# Side-chain substitutions in a minibinder against an HNH nuclease domain-containing protein

The target is an HNH nuclease domain-containing protein.

Target sequence: MGTVKTCRLCGREKPAAQFLAGKAKRPSSTCGTCRGKLAAQHRRKYYAGLSTDKRNTLTHKRRAEAYGVEHEEYSRTAILARWHNKCAYCGNRAEHLDHVVPLSKGGTDTESNIVPACAPCNLSKGAKTLAEWSESFDVPPF

Starting binder sequence: LSPALEAALFQLARPDNREEFLAAGEQFAAESNPEDRKIFAEAMKKASKNKRYRPTVRKNFKELARLLQ

This is the structural model for those sequences.
């Protein structure tokens, strides 16, 4: 029953109803499919702006459950503050939390096993224990 | 020692970090109870003899152990 209109973004003909945008008083020049894709992109940008503290904590908890190791509720912000925002491994500015003993090797998701780390140290250490990683440095684990 | 504390000692014992290492070690010891201070001092002495460390790092551990006596 409805006529069709051509979407300015994808160039496809769509039912004219797809060009009515909610509470908007004017018809849109983009179809509902394209507006949906743009809204999804906007939501992804919004989600990326959520607190890193919450995203990291949820990710660590899920991984700890998958490996069957202990986890506890902790605050990324509090841990970083206790270390003065410094990497526990090199002293440079840290933006990540690292499991000193990797979860895959039985390390816990608890404050006793978590330190701040800079991206270079985090990447260099990977899933190694301190003992394994220290073989590339002069200082083995204590 | 917890893994987090081991990482801290790992960082502090680096050769290019001597002055900071000694200051941090003395501050940690001053904030610790006597039993933990003794354990820490003995750990430093043991580390000073661990040949996996370079000589300059072992020297830092040895000096801190001496200061904590």
């Amino acid at each position: 029953m409805g006529t069709v209109k051509t979407c300015r973004l994808c160039g496809r003909e769509k039912p004219a109803a797809q060009f009515l945008a909610g509470k908007a008083k004017r018809p849109s020049s983009t179809c509902g499919t394209c507006r949906g894709k743009l809204a999804a992109q906007h939501r992804r940008k919004y989600y990326a702006g959520l607190s890193t503290d919450k995203r990291n904590t949820l990710t660590h908890k899920r991984r700890a459950e998958a490996y069957g190791v202990e986890h506890e509720e902790y605050s990324r912000t509090a841990i970083l503050a206790r270390w003065h925002n410094k990497c526990a491994y090199c002293g440079n500015r840290a933006e990540h939390l690292d499991h000193v003993v990797p979860l895959s090797k039985g390390g816990t998701d608890t404050e006793s096993n978590i330190v701040p780390a800079c991206a270079p140290c985090n990447l260099s250490k990977g899933a190694k224990t301190l003992a394994e990683w220290s073989e590339s440095f002069d200082v083995p684990p204590f | 020692l917890s893994p987090a504390l081991e990482a801290a000692l790992f960082q502090l014992a680096r050769p290019d970090n001597r002055e900071e290492f000694l200051a941090a070690g003395e501050q940690f010891a001053a904030e610790s109870n006597p039993e933990d201070r003794k354990i820490f001092a003995e750990a430093m002495k043991k580390a000073s003899k661990n040949k996996r460390y370079r000589p300059t790092v072992r020297k830092n551990f040895k000096e801190l152990a001496r200061l904590l006596q």

All structures described here, and all effects on binding, are computed rather than measured.

## Design 1: A8M

Judged against the starting sequence, our first baseline, the A8M variant is predicted to hold the target more firmly. The starting binder cannot be placed reliably on the target, whereas the variant rests Met8, in helix 1, against the target's Trp83. Methionine's long, flexible side chain probably reaches an aromatic surface that alanine's methyl group cannot. This design becomes the baseline.

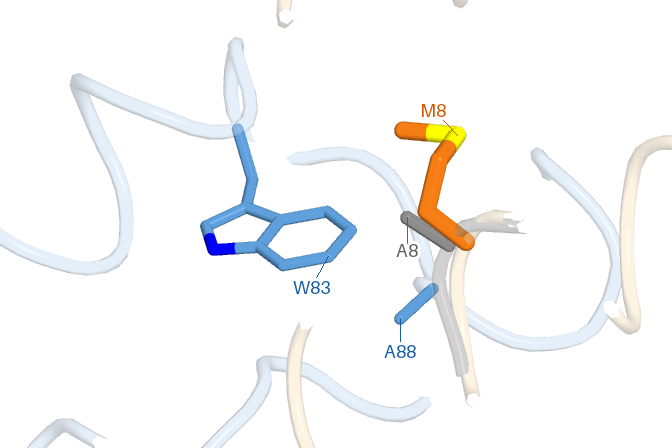
A8M beside target Trp83 and Ala88, with the old side chain in gray, the new one in orange and target residues in blue. Dashes in these pictures mark polar contacts in a single prediction; only those that persist from model to model count as bonds in the text.

## Design 2: A4W/E6L/F10L

If the binder undergoes A4W/E6L/F10L, its complex is expected to form far less readily. In the baseline's helix 1, Ala4 makes a backbone hydrogen bond with target Ser112, Glu6 only grazes the target, and Phe10 sits in a largely hydrophobic patch that includes target Tyr89, Leu130, Trp133 and Phe137. Tryptophan may crowd position 4, or leucine may underfill the patch, but the variant has no reliable pose in which to check either idea. The baseline stays.

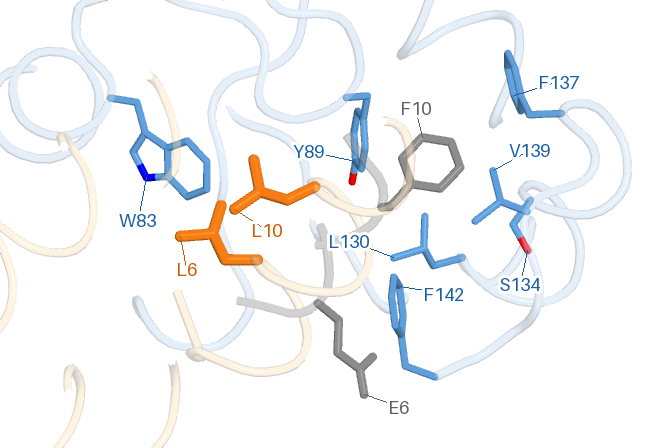
F10L and E6L, laid onto the earlier design's pose, near target residues including Tyr89, Leu130 and Phe137.

## Design 3: Q11R/E31I/S32L

In the Q11R/E31I/S32L variant, the predicted association is far stronger than in the baseline. In helix 2, Glu31 scarcely reaches the target, while Ile31 packs against target Arg82 and Trp83. Arg11, in helix 1, keeps glutamine's hydrogen bonds to the target backbone at Cys87 and Ala88. Loop residue Leu32 gives up serine's hydrogen bond to target Arg82 and finds no lasting partner.

Better nonpolar coverage of target Trp83 is a plausible source of the gain, although the substitutions cannot be credited separately. All three are carried forward.

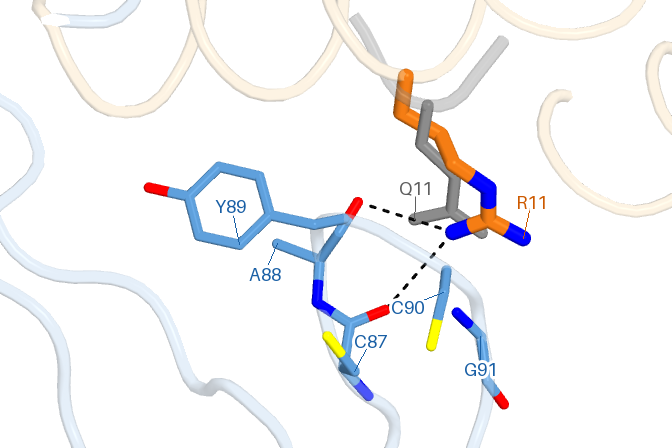
Q11R beside the target segment from Cys87 to Gly91.

## Design 4: A13G/I31M/P55A

Comparing A13G/I31M/P55A with the baseline gives the baseline a large predicted advantage. Ala13, in helix 1, lies against target Pro141, which Gly13 hardly touches. Met31 keeps target Trp83 but trades Arg82 for His84, and binder position 55 makes no steady contact in either form. Glycine removes a packing methyl group and tends to destabilize helices, so it may contribute to the loss. None of these substitutions is kept.

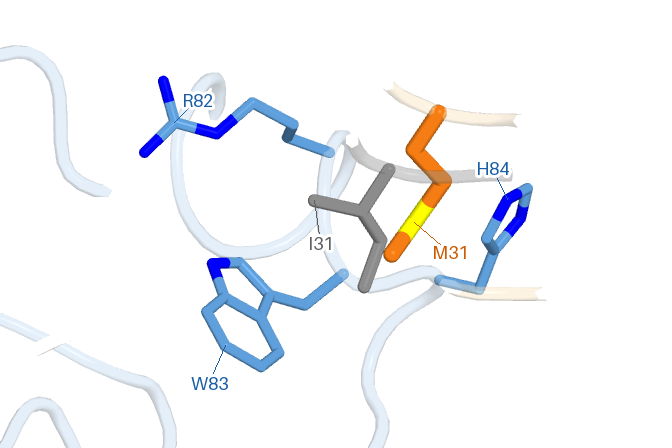
I31M with target Arg82, Trp83 and His84.

## Design 5: R14Y/F28M/Y53I

In predicted binding, R14Y/F28M/Y53I makes the binder far inferior to the baseline. Tyr14, in helix 1, preserves arginine's packing but not its hydrogen bond to the backbone of target Tyr89. In helix 2, Met28 loses the contact that Phe28 makes with target Trp83, and loop residue Ile53 loses tyrosine's contact with target Phe142. Removing aromatic rings from these aromatic partners is a likely cost. The baseline is retained.

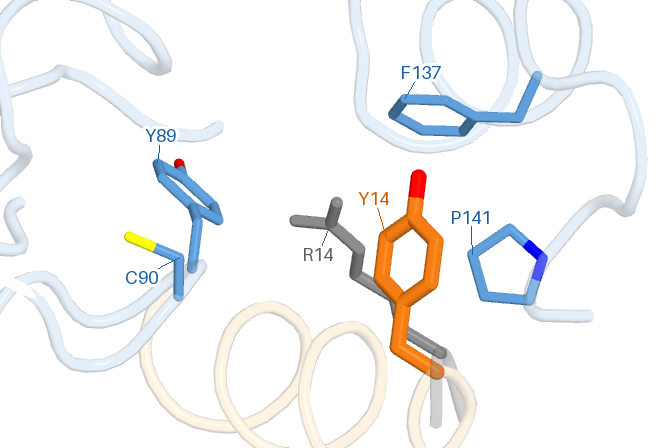
R14Y near target Tyr89, Cys90, Phe137 and Pro141.

## Design 6: P15I

The P15I variant's modelled hold on the target is neither appreciably firmer nor looser than the baseline's. Neither proline nor isoleucine at this binder loop position makes a lasting contact, so the new hydrophobic group apparently has no target surface to cover. Contacts shift elsewhere without net benefit, and the substitution is not adopted here.

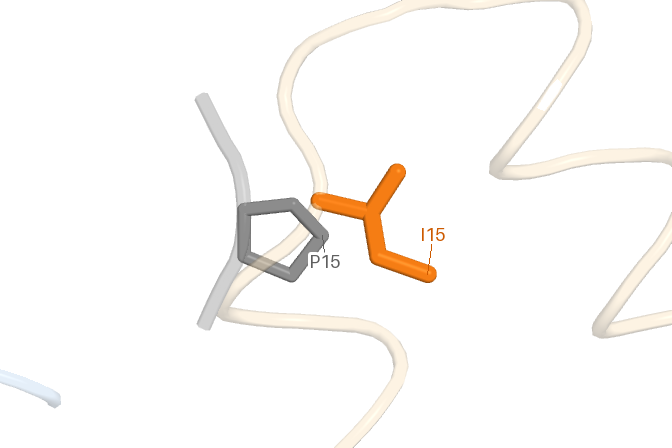
P15I, with no target residue close enough to be drawn.

## Design 7: A4I/P15I/Y53L

With A4I/P15I/Y53L, the complex is predicted to form more readily. Ile4 replaces alanine's backbone hydrogen bond to target Ser112 with packing against both Ser112 and Trp83. Leu53 keeps tyrosine's contact with target Phe142 and adds Pro140, while Ile15 still has no steady partner.

Since P15I alone is neutral, the added nonpolar packing at position 4, position 53 or both is the likelier explanation. All three substitutions enter the baseline.

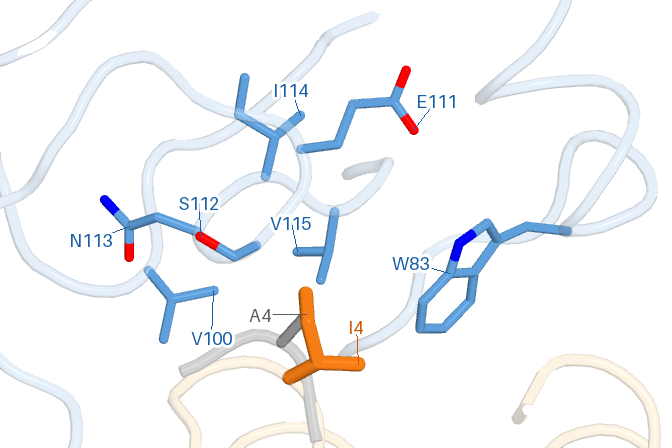
A4I among target Trp83, Val100 and the segment from Glu111 to Val115.

## Design 8: L9W/F10W/A13D

In the L9W/F10W/A13D variant, computed binding is far weaker than in the baseline. Trp10 stays in phenylalanine's patch and even forms a hydrogen bond to target Ser134. Its neighbors in helix 1, however, disengage: Trp9 loses leucine's contact with target Phe142, and Asp13 loses alanine's contacts with target Val139 and Phe142. A carboxylate is costly to bury and probably suits this nonpolar tail of the target poorly. The baseline stands.

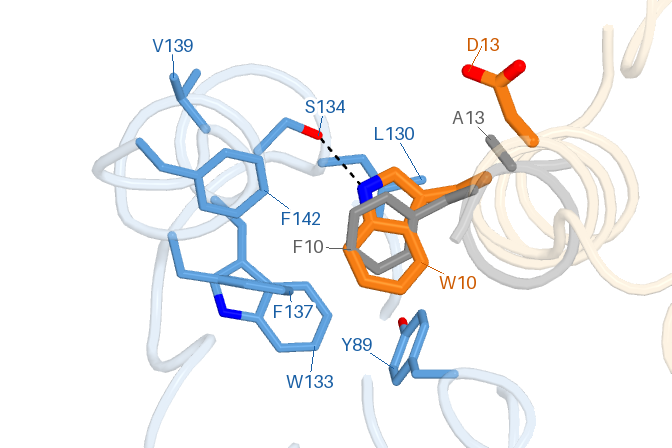
F10W and A13D with target residues including Trp133, Ser134, Val139 and Phe142.

## Design 9: F10M/Q27Y/F61K

Between F10M/Q27Y/F61K and the baseline, the predicted advantage goes to the baseline. Met10 retains target Tyr89, Leu130 and Trp133, but exchanges Ser134 and Phe137 for Phe142. Tyr27, in helix 2, keeps glutamine's hydrogen bond to the backbone of target Trp83 and adds packing on Trp83, His84 and Lys86. Binder position 61, in helix 4, remains marginal to the interface.

Losing the ring at position 10 may outweigh the new packing, or Lys61 may disturb the binder's own fold. The variant is set aside.

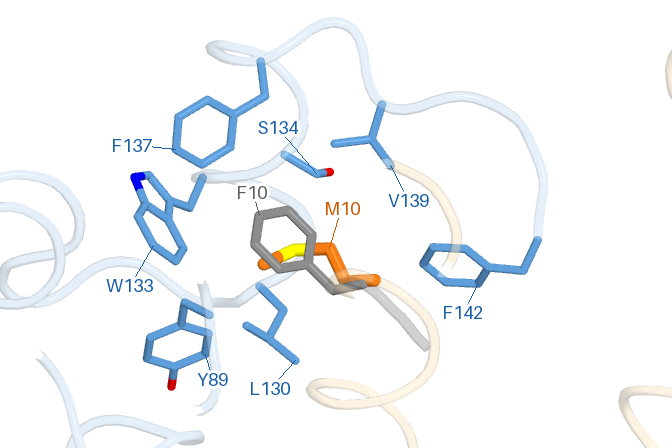
F10M amid target residues including Tyr89, Leu130, Trp133 and Phe137.

## Design 10: F10L/R11K/F28W

F10L/R11K/F28W is expected to leave the binder far inferior to the baseline. Leu10 loses target Tyr89 and Leu130, although it reaches Val139. The baseline's Arg11 now donates a hydrogen bond to the backbone of target Cys90 and packs against Ala88, and Lys11 does neither. Trp28 keeps target Trp83 and adds Ala88.

The result suggests that a broad ring at position 10, a guanidinium group at position 11, or both are hard to replace even with similar chemistry. Nothing is carried forward.

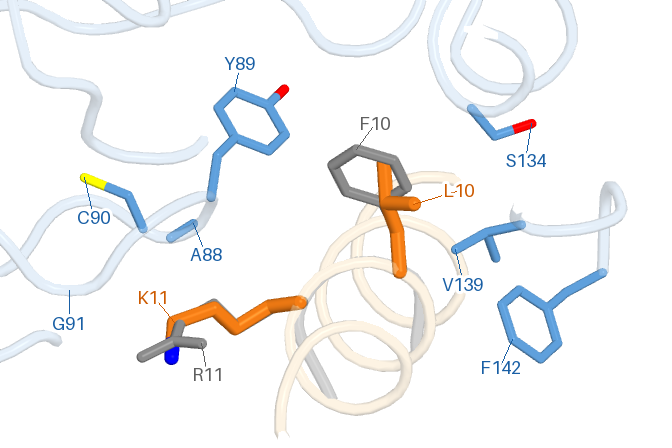
F10L and R11K near target residues including Ala88, Tyr89, Cys90 and Val139.

## Design 11: L9F/R14E/R52V

Judged against the baseline, the L9F/R14E/R52V variant has a looser predicted hold. Phe9 meets target Phe142 just as leucine does. Glu14 loses both arginine's hydrogen bond to the backbone of target Tyr89 and its packing on Phe137. In a binder loop, the short Val52 only brushes target Pro140, against which Arg52 rests. Reduced packing at positions 14 and 52 could explain the decline, and the baseline is unchanged.

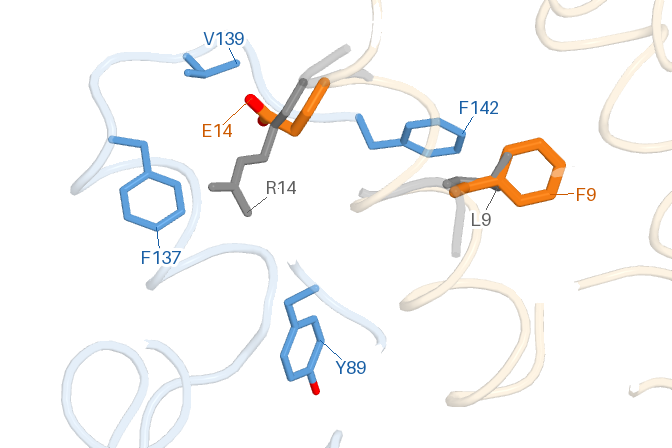
R14E and L9F with target Tyr89, Phe137, Val139 and Phe142.

## Design 12: P3T/A13K/I31W

After P3T/A13K/I31W, the complex is predicted to form far less readily. Pro3, early in helix 1, contacts target Val100, Val101 and Asn113, whereas Thr3 misses Val101. Lys13 keeps target Phe142 but loses Val139. Trp31 stays on target Trp83 and leaves Arg82 for His84, where it adds a hydrogen bond. That bond evidently does not offset the other changes, which may include a penalty for placing polar groups beside the target's valines. The baseline stays.

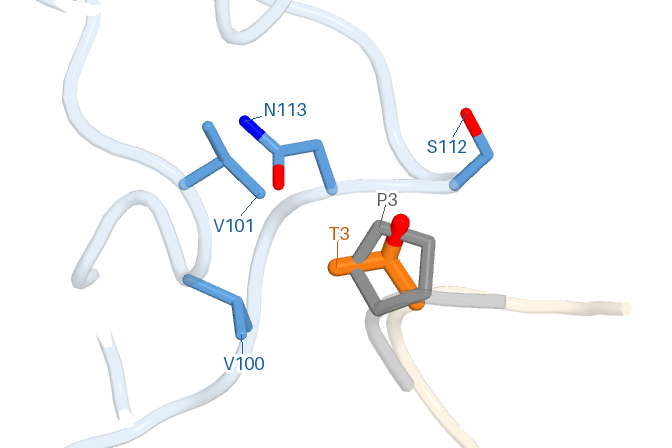
P3T beside target Val100, Val101, Ser112 and Asn113.

## Design 13: M8L/A13L/I31K

In the M8L/A13L/I31K variant, the modelled association is far weaker than in the baseline. Leu8 and Leu13 keep their predecessors' partners, but Lys31 merely skims target Arg82, Trp83 and His84. Binder Ile4 and Ala7 also lose target Trp83 and Tyr89, respectively.

Lysine brings a positive charge near target Arg82, and the larger residue at position 13 may push helix 1 out of place. Either could contribute, and the variant is not kept.

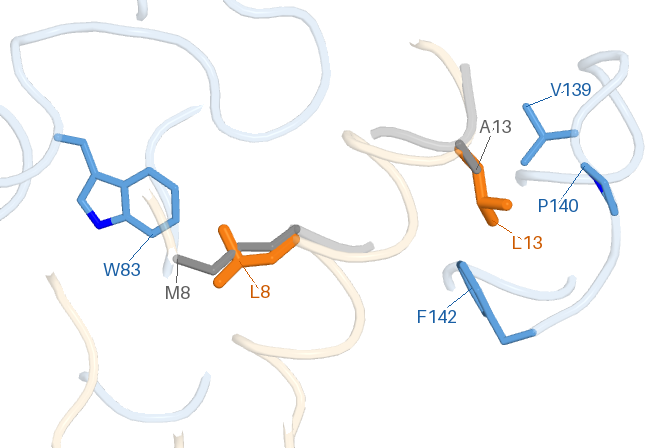
A13L and M8L with target Trp83, Val139, Pro140 and Phe142.

## Design 14: I4V

I4V against the baseline is roughly a tie in predicted binding. Val4 preserves isoleucine's contacts with target Trp83 and Ser112 and also meets Val115. Both side chains are nonpolar and β-branched, and the site seems indifferent to the extra carbon. The baseline keeps Ile4.

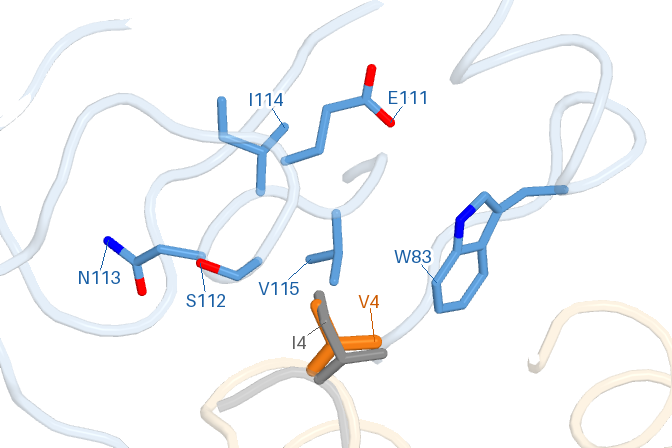
I4V near target Trp83 and the segment from Glu111 to Val115.

## Design 15: R14V

In computed binding, R14V leaves the binder about on par with the baseline. Val14 cannot donate arginine's hydrogen bond to the backbone of target Tyr89, but it still packs against Phe137. That hydrogen bond therefore appears dispensable, and its loss alone is unlikely to explain designs 5 and 11. Arg14 is retained.

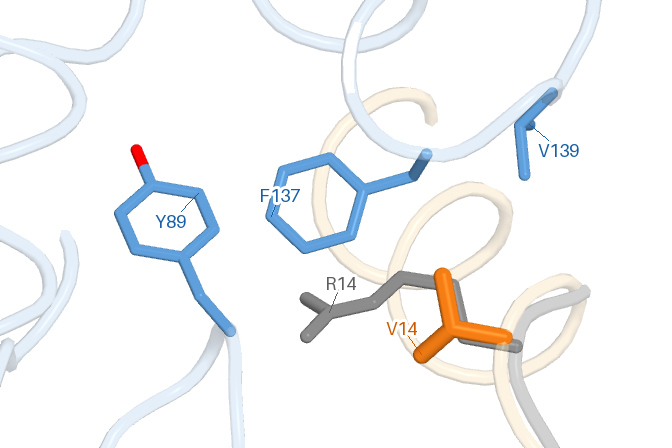
R14V with target Tyr89, Phe137 and Val139.

## Design 16: Q27I

The Q27I variant is predicted to hold the target about as firmly as the baseline does. Gln27 forms a hydrogen bond to the backbone of target Trp83, whereas Ile27 makes only glancing contact with target His84. The bond may be worth little because water can satisfy the same groups when the proteins are apart. Gln27 stays.

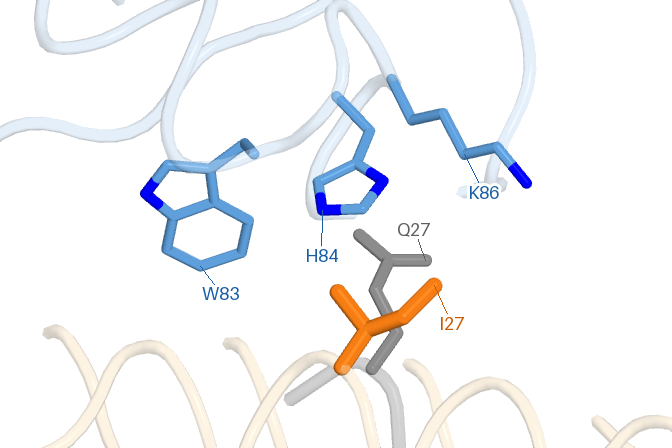
Q27I beside target Trp83, His84 and Lys86.

## Design 17: I31M/I39R/A65G

If the binder undergoes I31M/I39R/A65G, its complex is expected to form about as readily. Met31 loses target Arg82 but remains on Trp83. Binder positions 39 and 65, in helices 3 and 4, have no lasting target contact before or after. Methionine thus seems tolerable at position 31, which points toward A13G or P55A as the liability in design 4. The baseline is unchanged.

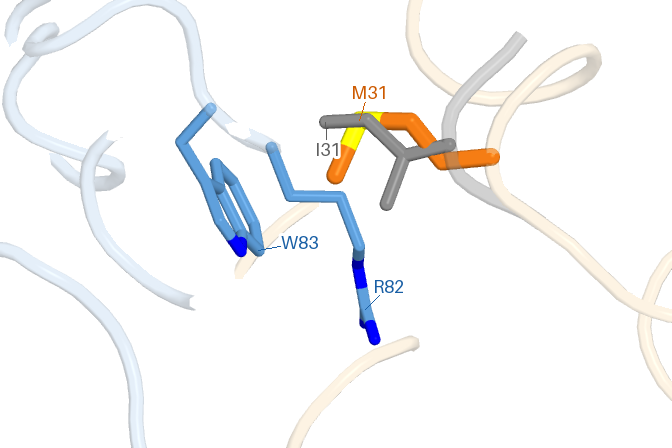
I31M with target Arg82 and Trp83.

## What the target wants from a binder

The best design overall is design 7, which carries A4I/A8M/Q11R/P15I/E31I/S32L/Y53L. It has a confidently modelled interface and is predicted to bind far better than the starting sequence.

Final binder sequence: LSPILEAMLFRLARIDNREEFLAAGEQFAAILNPEDRKIFAEAMKKASKNKRLRPTVRKNFKELARLLQ

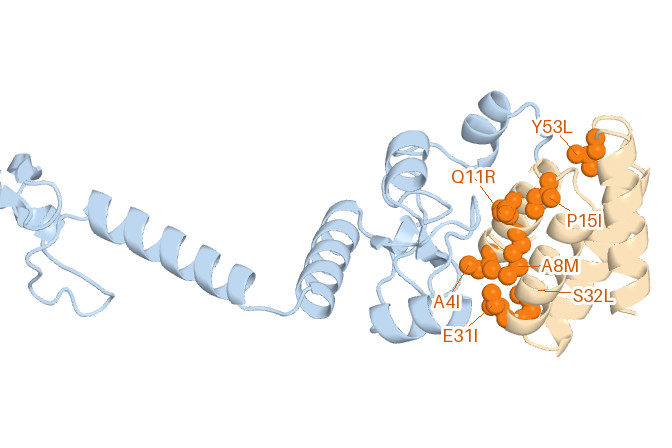
The whole final complex, with the target in pale blue, the binder in pale orange and side chains that differ from the start as orange spheres.

The predictions favor surrounding target Trp83 with nonpolar side chains. On the binder, these are methionine at position 8, isoleucine or valine at 4, phenylalanine at 28, and isoleucine or perhaps methionine at 31. Only Met8 has its benefit shown in isolation.

Along helix 1, the favored designs place Phe10 among target Tyr89, Leu130, Trp133 and Phe137, Arg11 against the backbone of the target loop around Cys90, and Pro3 against target Val100 and Val101. Binder Leu9, Ala13 and Leu53 meet the target's nonpolar tail, from Val139 to Phe142. Positions 14 and 27 are more permissive, since each can give up its hydrogen bond at little predicted cost.

The predictions argue against replacing Phe10 or the small Ala13, and against lysine at position 31 or glutamate at 14, although each of these warnings rests on combined substitutions. Overall, they favor well-fitted nonpolar packing over added bulk or extra hydrogen bonds.